The target was a DUF4160 domain-containing protein from Bacteroidales.

Target sequence: MGAVFILQGISIYIYGFDHNPPHIHVKSGDGEFTITIRDRLIEGKTSSRVIKLINTFIDEHEEELMLIWDKAQRGEKINKINR

Starting binder sequence: MDEMEELLKEMPDLSEEDRKALREIFKRARKYAPGEEEMVDKIIINAVRYAFNDGLLDKMVKNLRKLFEKNPEKREDIEKFLREFKEFVRRLRQ

The predicted pose of the binder on its target:
Amino acid sequence: MGAVFILQGISIYIYGFDHNPPHIHVKSGDGEFTITIRDRLIEGKTSSRVIKLINTFIDEHEEELMLIWDKAQRGEKINKINR
Amino acid sequence: MDEMEELLKEMPDLSEEDRKALREIFKRARKYAPGEEEMVDKIIINAVRYAFNDGLLDKMVKNLRKLFEKNPEKREDIEKFLREFKEFVRRLRQ
Repeated sequence: MGAVFILQGISIYIYGFDHNPPHIHVKSGDGEFTITIRDRLIEGKTSSRVIKLINTFIDEHEEELMLIWDKAQRGEKINKINR
Repeated sequence: MDEMEELLKEMPDLSEEDRKALREIFKRARKYAPGEEEMVDKIIINAVRYAFNDGLLDKMVKNLRKLFEKNPEKREDIEKFLREFKEFVRRLRQ
């Protein structure tokens, strides 16, 4: 499954059959981490630059990310985020 | 290794006063949410490491408050603690 969104060298993934709570996987030159969509709890390595960008992105797309998460857990087709 | 001690190792320039304050923050927060100590630790660590602005810090405070709702008899003490926690983290960013 490809990235659901790419910005400034940062790739964002939502995987199917992953554990709760709903979260995204983020890969960048500054490291890889997960962040929960609602609570914004981070596991893994990242920089302040990436944190700022990712939190802004989630602020703008929170409900869409939750829908994509739900679809991914059911094995359904994933829509990429436009914008 | 204890997640709190790992965080303290990442902050070698932290004063002894602030180290003591951070340890007390973990201790007090754990008491307000017995049985949720792992999540309490995770939220505090996230706030200290990653809450670069007030919006994200407010979300971490909200996350703690939600855990503390299971101990409603201490509401005034909890709200005082949450204000102290927020101000501590804001000061560390400066």

All structures and binding effects described here were predicted by computation, and none was measured experimentally.

Trial 1 made the mutation L56->I in the binder's fourth helix, and the predicted effect was positive. Leucine had rested against target R40 and N55, whereas isoleucine touched I51 and N55. The two side chains are the same size, but isoleucine branches closer to the backbone, a shape that may have fitted better beside the hydrophobic I51. The gain came even though binder K42 lost its salt bridge to target E43. This design became the template, meaning the best design so far and the one to which new mutations were applied.

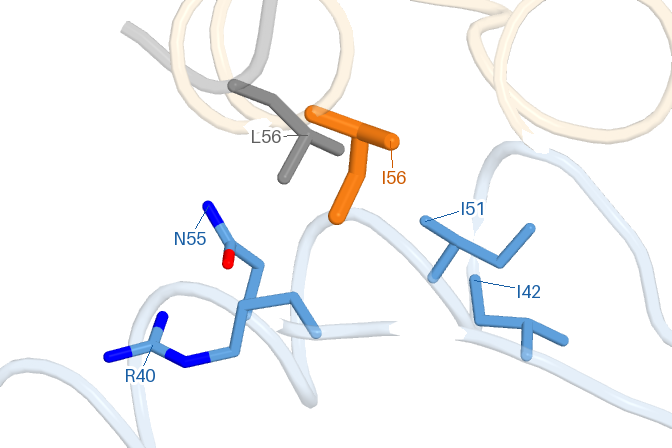
Binder mutation L56->I is shown with the old side chain in gray, the new one in orange, and target R40, I42, I51 and N55 in blue. Here and below, any dashes link polar atoms that lie close in one sampled model; the text follows the consensus of the predictions, so the two can differ.

Trial 2 introduced Y50->E in the binder's third helix and gave a large predicted loss. Tyrosine had lain against target I42, T46 and I51 and hydrogen-bonded to the backbone of G44. With glutamate, the binder could not be placed reliably on the target. A negative charge beside two isoleucines probably cost too much, since charged groups resist leaving water.

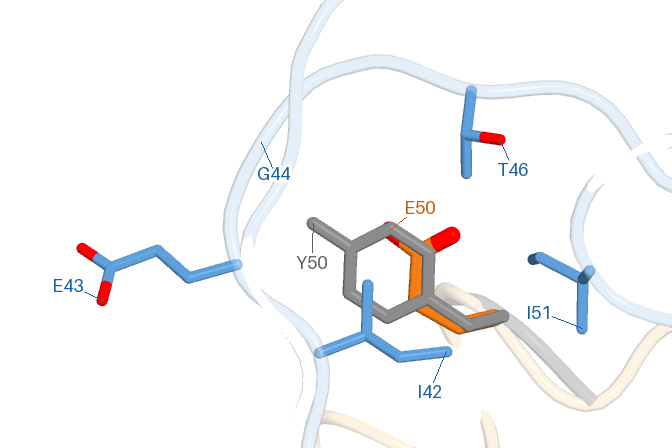
Y50->E is overlaid on the template's pose, near target I42, G44, T46 and I51.

In trial 3, N46->W, also in the third helix, had a strongly negative predicted effect. Asparagine had touched L41 and I42 on a target strand and formed a hydrogen bond with the I42 backbone. The variant had no dependable bound structure. Tryptophan was plausibly too bulky for a position that approached the target's main chain so closely.

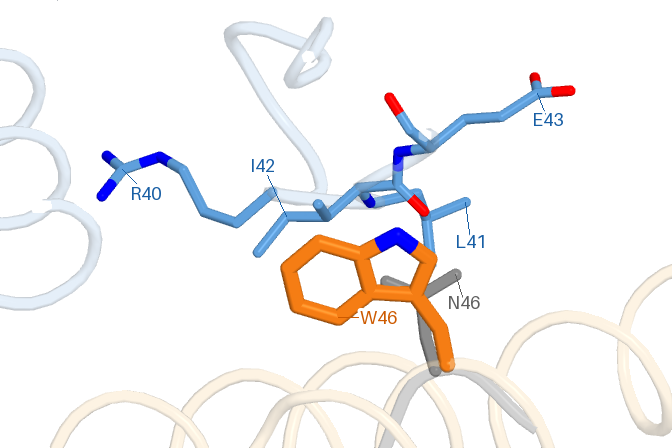
N46->W is superimposed on the template's pose beside target R40, L41, I42 and E43.

Trial 4 tested M60->T in the binder's fourth helix, and a large predicted loss followed. Methionine's long, flexible side chain had reached target R40 and L41. Threonine is shorter and more polar and may have left that surface uncovered, although the modelled complex was too uncertain to show this.

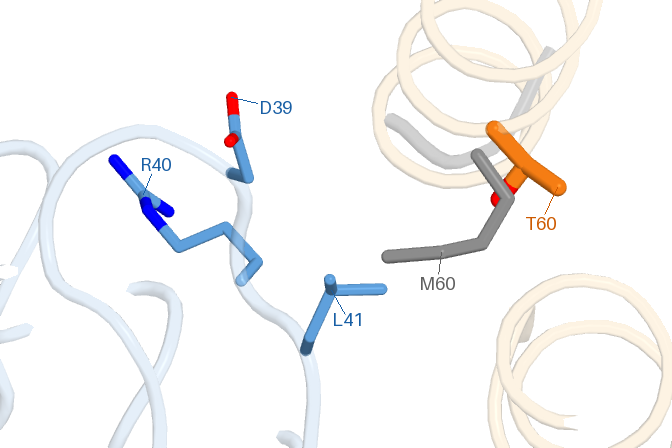
M60->T appears with target D39, R40 and L41.

Trial 5 returned to binder position 46 with N46->V, for a strongly negative predicted effect. No trustworthy binding arrangement emerged. Valine is close to asparagine in size, but its side chain cannot hydrogen-bond to the backbone of target I42. This suggested that being compact was not enough here and that the amide itself mattered.

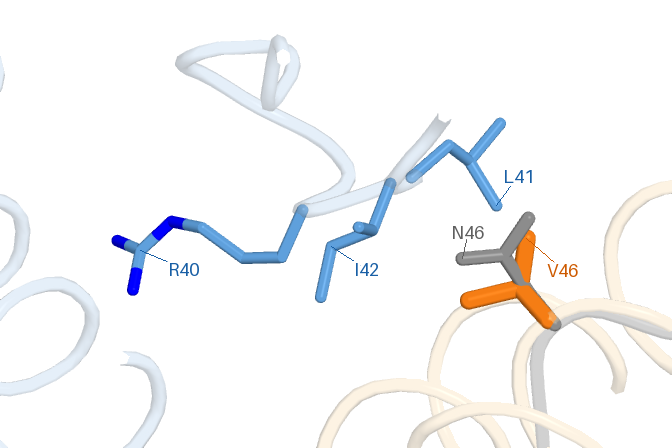
N46->V is laid onto the template's pose next to target R40, L41 and I42.

Trial 6 combined N53->W in a binder loop with I56->V and K59->L in the fourth helix, producing a large predicted loss. N53 had only grazed target K52, while tryptophan spread over T46, S47, S48 and I51. Binder V56 kept target I51 but lost N55, and L59 stayed against target R40 without lysine's positive charge. Nearby, binder Y50 lost its hold on target G44 and T46, and binder F52 left I51. The new contacts may have displaced more useful ones, but no single mutation could be blamed.

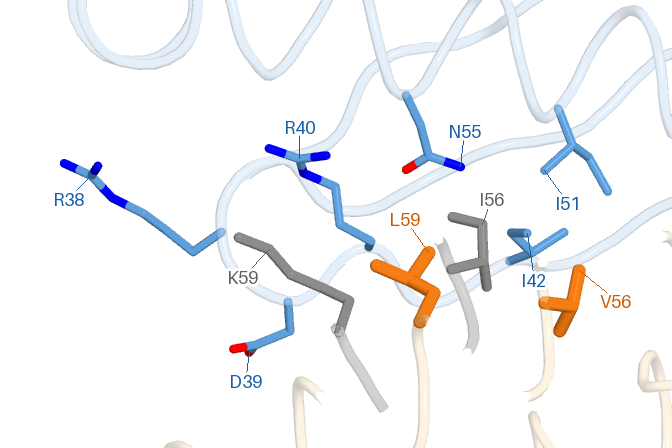
K59->L and I56->V are shown among target R40, I42, I51 and N55.

For trial 7, the binder received N46->W, K59->Y and N63->Y, and the predicted effect was strongly negative. In the template, N46 and N63 had hydrogen-bonded to the target backbone at I42 and D39, respectively, and K59 had leaned on target R40. The variant's placement was unresolved. Because N46->W had caused a large loss alone, the trial said little about either tyrosine.

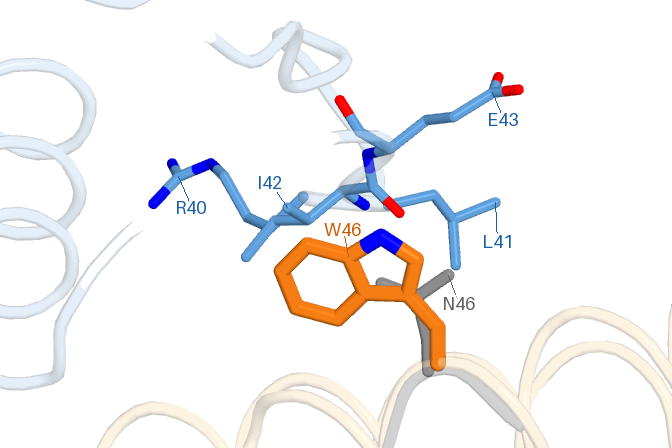
The N46->W mutation of trial 7 is overlaid on the template's pose by target R40, L41, I42 and E43.

Trial 8 joined K42->V and I43->V in the third helix with I56->M in the fourth, and the result was a large predicted loss. Binder K42 had contacted target L41, binder I43 had just brushed it, and I56 had sat against target I51 and N55. With no reliable model of the new complex, the contacts did not explain the loss.

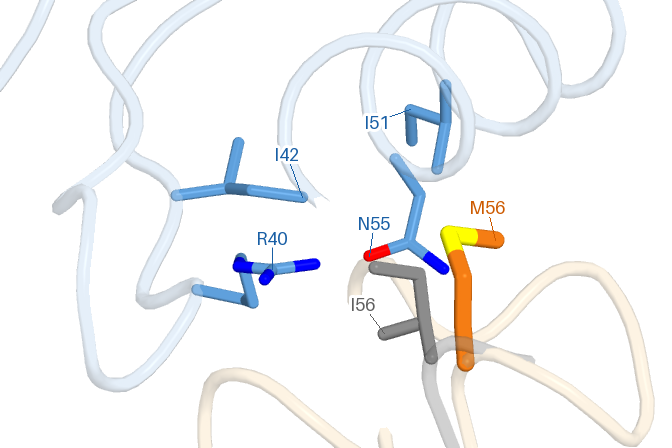
I56->M is superimposed on the template's pose with target R40, I42, I51 and N55.

Y50->M, in trial 9, had a strongly negative predicted effect. The binder's position on the target became uncertain. Methionine could in principle cover target I42 and I51, but it lacks a hydrogen-bond donor like the tyrosine hydroxyl. Hydrophobic character alone therefore seemed insufficient at binder position 50.

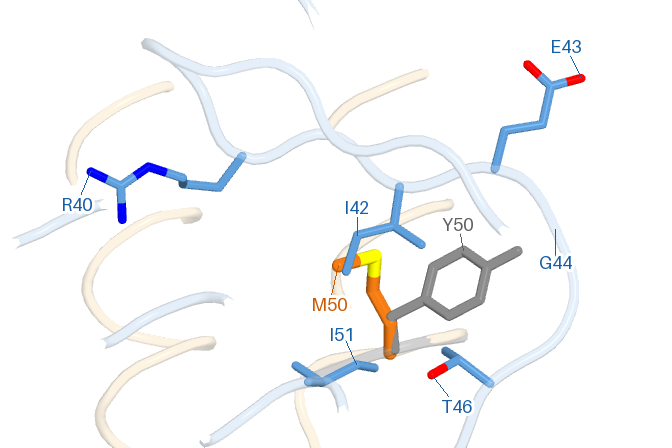
Y50->M is laid onto the template's pose among target I42, G44, T46 and I51.

Trial 10 made M60->K and brought a large predicted loss. Lysine hydrogen-bonded to the backbone of target D39 and R40 but gave up methionine's packing against R40 and L41. Binder N63 also lost its hydrogen bond to D39, while Y50 and I56 parted from target T46 and I51, respectively. Salt bridges appeared from binder E10 to target K45 and from binder K42 to target E43, but these apparently did not compensate.

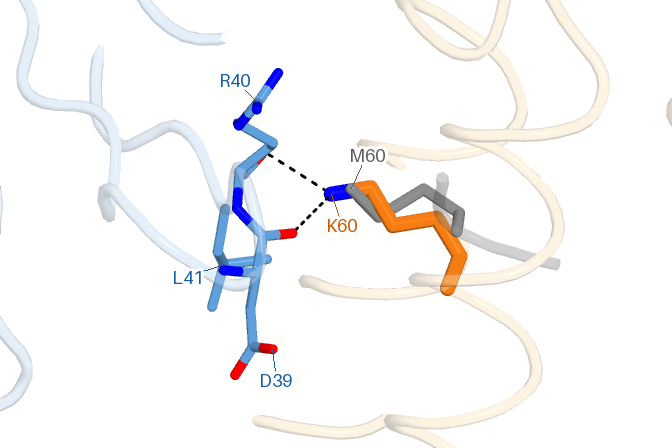
M60->K is shown beside target D39, R40 and L41.

In trial 11, the binder loop mutation F52->N was strongly negative in its predicted effect. The phenyl ring had covered target S47, S48 and I51 at the start of a helix. The variant yielded no credible bound arrangement, perhaps because a small polar amide could not replace that broad nonpolar surface.

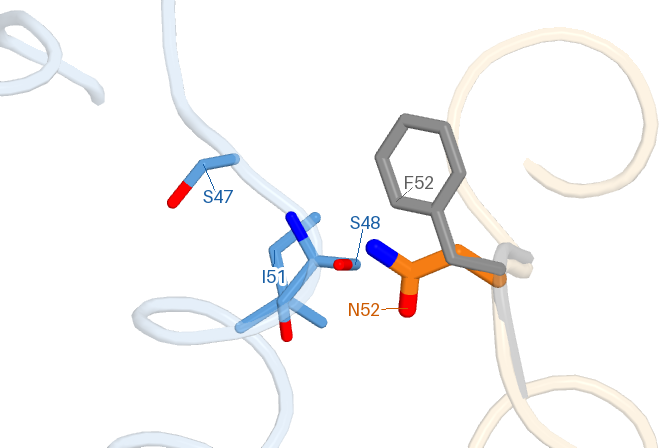
F52->N is overlaid on the template's pose near target S47, S48 and I51.

Trial 12 tried M60->R, and the predicted effect was roughly neutral, so the template stayed as it was. Arginine hydrogen-bonded to the backbone of target D39 and, like methionine, lay against L41. The surrounding changes resembled those with lysine, including the same new salt bridges, but binder N63 kept its hydrogen bond. Preserving that bond and the L41 contact may explain why one positive residue was tolerated and the other was not.

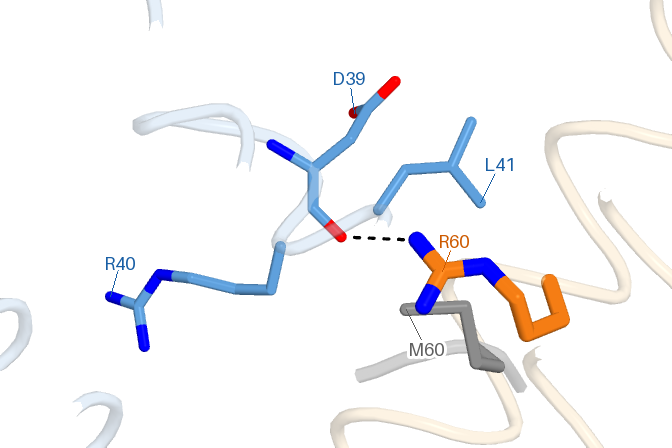
M60->R appears alongside target D39, R40 and L41.

Trial 13 introduced N46->H, with a large predicted loss. The new contacts could not be assigned with confidence. Histidine can form hydrogen bonds, but its ring is larger than an amide and presents its polar atoms differently. Together with the tryptophan and valine results, this suggested that the backbone of target I42 called for asparagine's particular size and geometry.

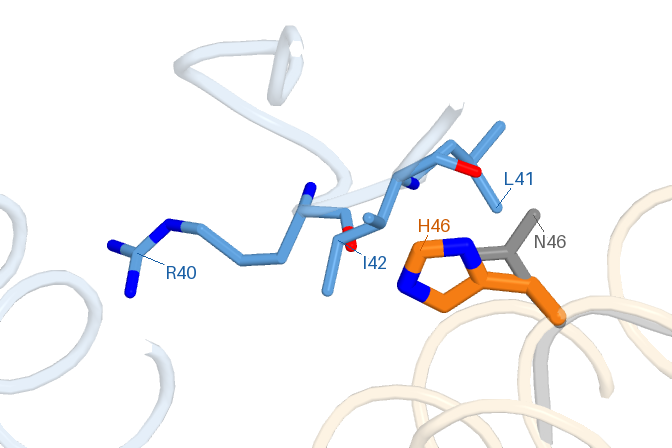
N46->H is superimposed on the template's pose beside target R40, L41 and I42.

Trial 14 combined N53->V in the binder loop with K59->I and K62->R in the fourth helix, producing a predicted gain. Where N53 had skimmed target K52, valine settled against N55. Isoleucine at position 59 touched target D39 and R40 and removed a positive charge from beside R40. K62 had made no lasting contact, but arginine formed a salt bridge with target D39 and a hydrogen bond to the R38 backbone.

Better charge matching was a plausible reason for the gain, although none of these mutations was tested alone. Elsewhere, binder K42 regained its salt bridge to target E43, binder Y50 lost target G44 and T46, and binder F52 exchanged target I51 for K52. All three mutations joined I56 in the template.

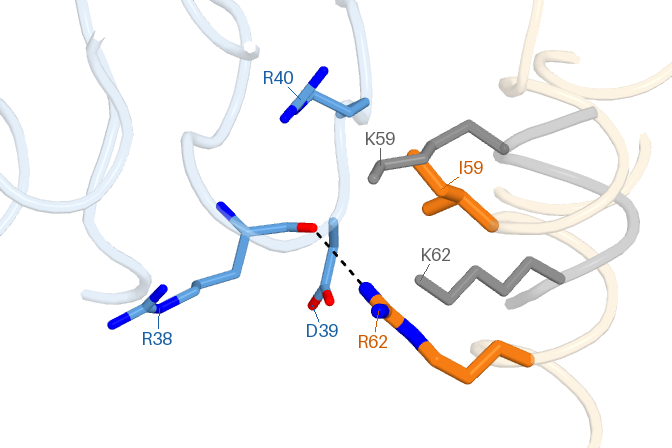
K59->I and K62->R are shown with target R38, D39 and R40.

Trial 15 made Y50->Q, and the predicted effect was positive. Tyrosine in this template had contacted target I42 and I51 without a hydrogen bond. Glutamine kept both contacts and added hydrogen bonds to target N55 and the R40 backbone. Binder F52 moved from target K52 back to I51, while the backbone of binder D54 lost a hydrogen bond to N55. Glutamine's neutral amide can both donate and accept hydrogen bonds, which may be what set it apart from glutamate and methionine, though those were tested on an earlier template. Q50 was carried forward.

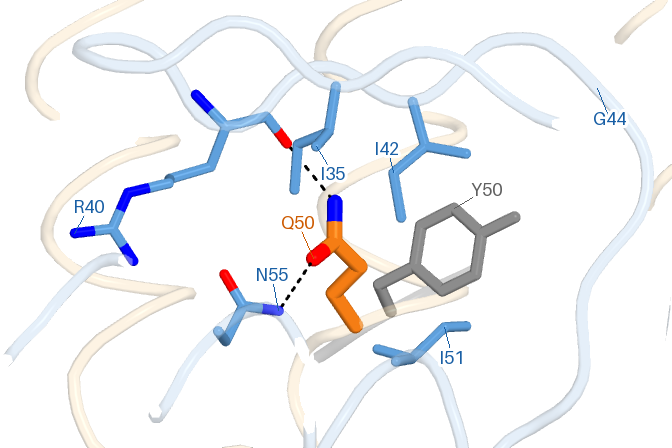
Y50->Q is shown among target I35, R40, I42, I51 and N55.

Trial 16 grouped Q50->Y, F52->S and E76->K, giving a predicted loss. The restored tyrosine contacted target I42, T46 and I51 and hydrogen-bonded to the T46 backbone, but glutamine's bonds to R40 and N55 were gone. Serine scarcely reached target S48, where phenylalanine had covered both S48 and I51. Position 76, in the binder's fifth helix, made no consistent contact before or after. Earlier trials pointed to positions 50 and 52 as likely contributors, though their shares could not be separated.

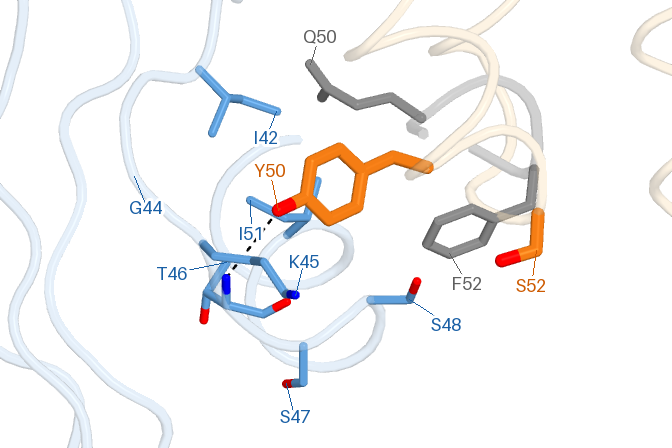
Q50->Y and F52->S appear with target I42, T46, S47, S48 and I51.

In trial 17, Q50->G led to a large predicted loss. The binder no longer had a well-defined place on the target. Glycine has no side chain to lie against target I42 and I51 or to hydrogen-bond with R40 and N55, and its flexibility may also have weakened the binder's third helix.

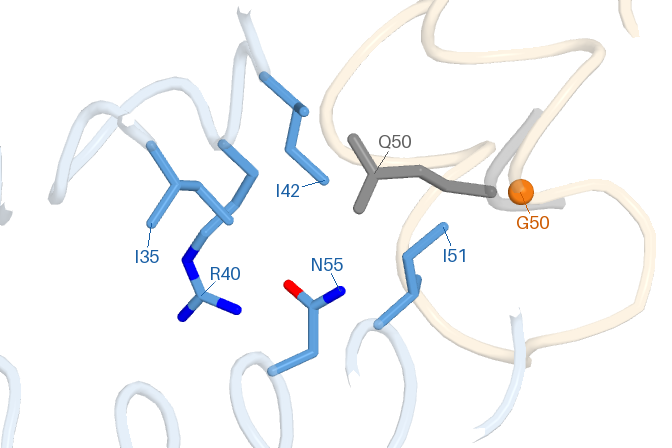
Q50->G is laid onto the template's pose near target I35, R40, I42, I51 and N55.

The best design overall came from trial 15. It carried Y50->Q, N53->V, L56->I, K59->I and K62->R, and it showed a large predicted gain over the start, with a confidently modelled interface.

Final binder sequence: MDEMEELLKEMPDLSEEDRKALREIFKRARKYAPGEEEMVDKIIINAVRQAFVDGILDIMVRNLRKLFEKNPEKREDIEKFLREFKEFVRRLRQ

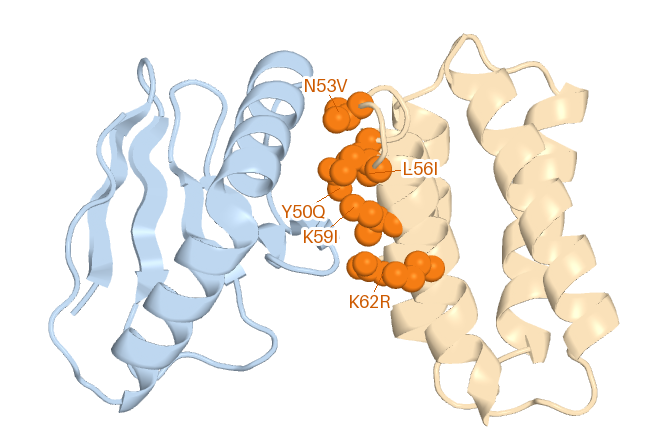
The whole final complex is shown with the target in pale blue, the binder in pale orange, and side chains that differ from the start as orange spheres.

The predictions favored a binder that hydrogen-bonded to the target backbone between R38 and I42 while covering the hydrophobic L41, I42 and I51. In the binder's third helix, this meant neutral amides, with asparagine at 46 for the target's I42 backbone and glutamine at 50 for its R40 backbone and N55. Binder K42 paired with target E43, and binder I43 rested on L41.

In the binder's loop and fourth helix, the favored design had an aromatic F52 against target S48 and I51, branched nonpolar residues at 53, 56 and 59, and a long side chain at 60 that reached target L41, either methionine or, about equally, arginine. Binder R62 supplied a positive partner for target D39, and N63 bonded to that residue's backbone. Support for V53, I59 and R62 applied only to the group, and K42, I43 and N63 were never changed alone.

The predictions argued against tryptophan, valine or histidine at binder position 46, glutamate, methionine or glycine at 50, small polar residues at 52, and threonine or lysine at 60. Added salt bridges or bulk did not ensure a predicted gain when existing packing and backbone hydrogen bonds were lost in exchange.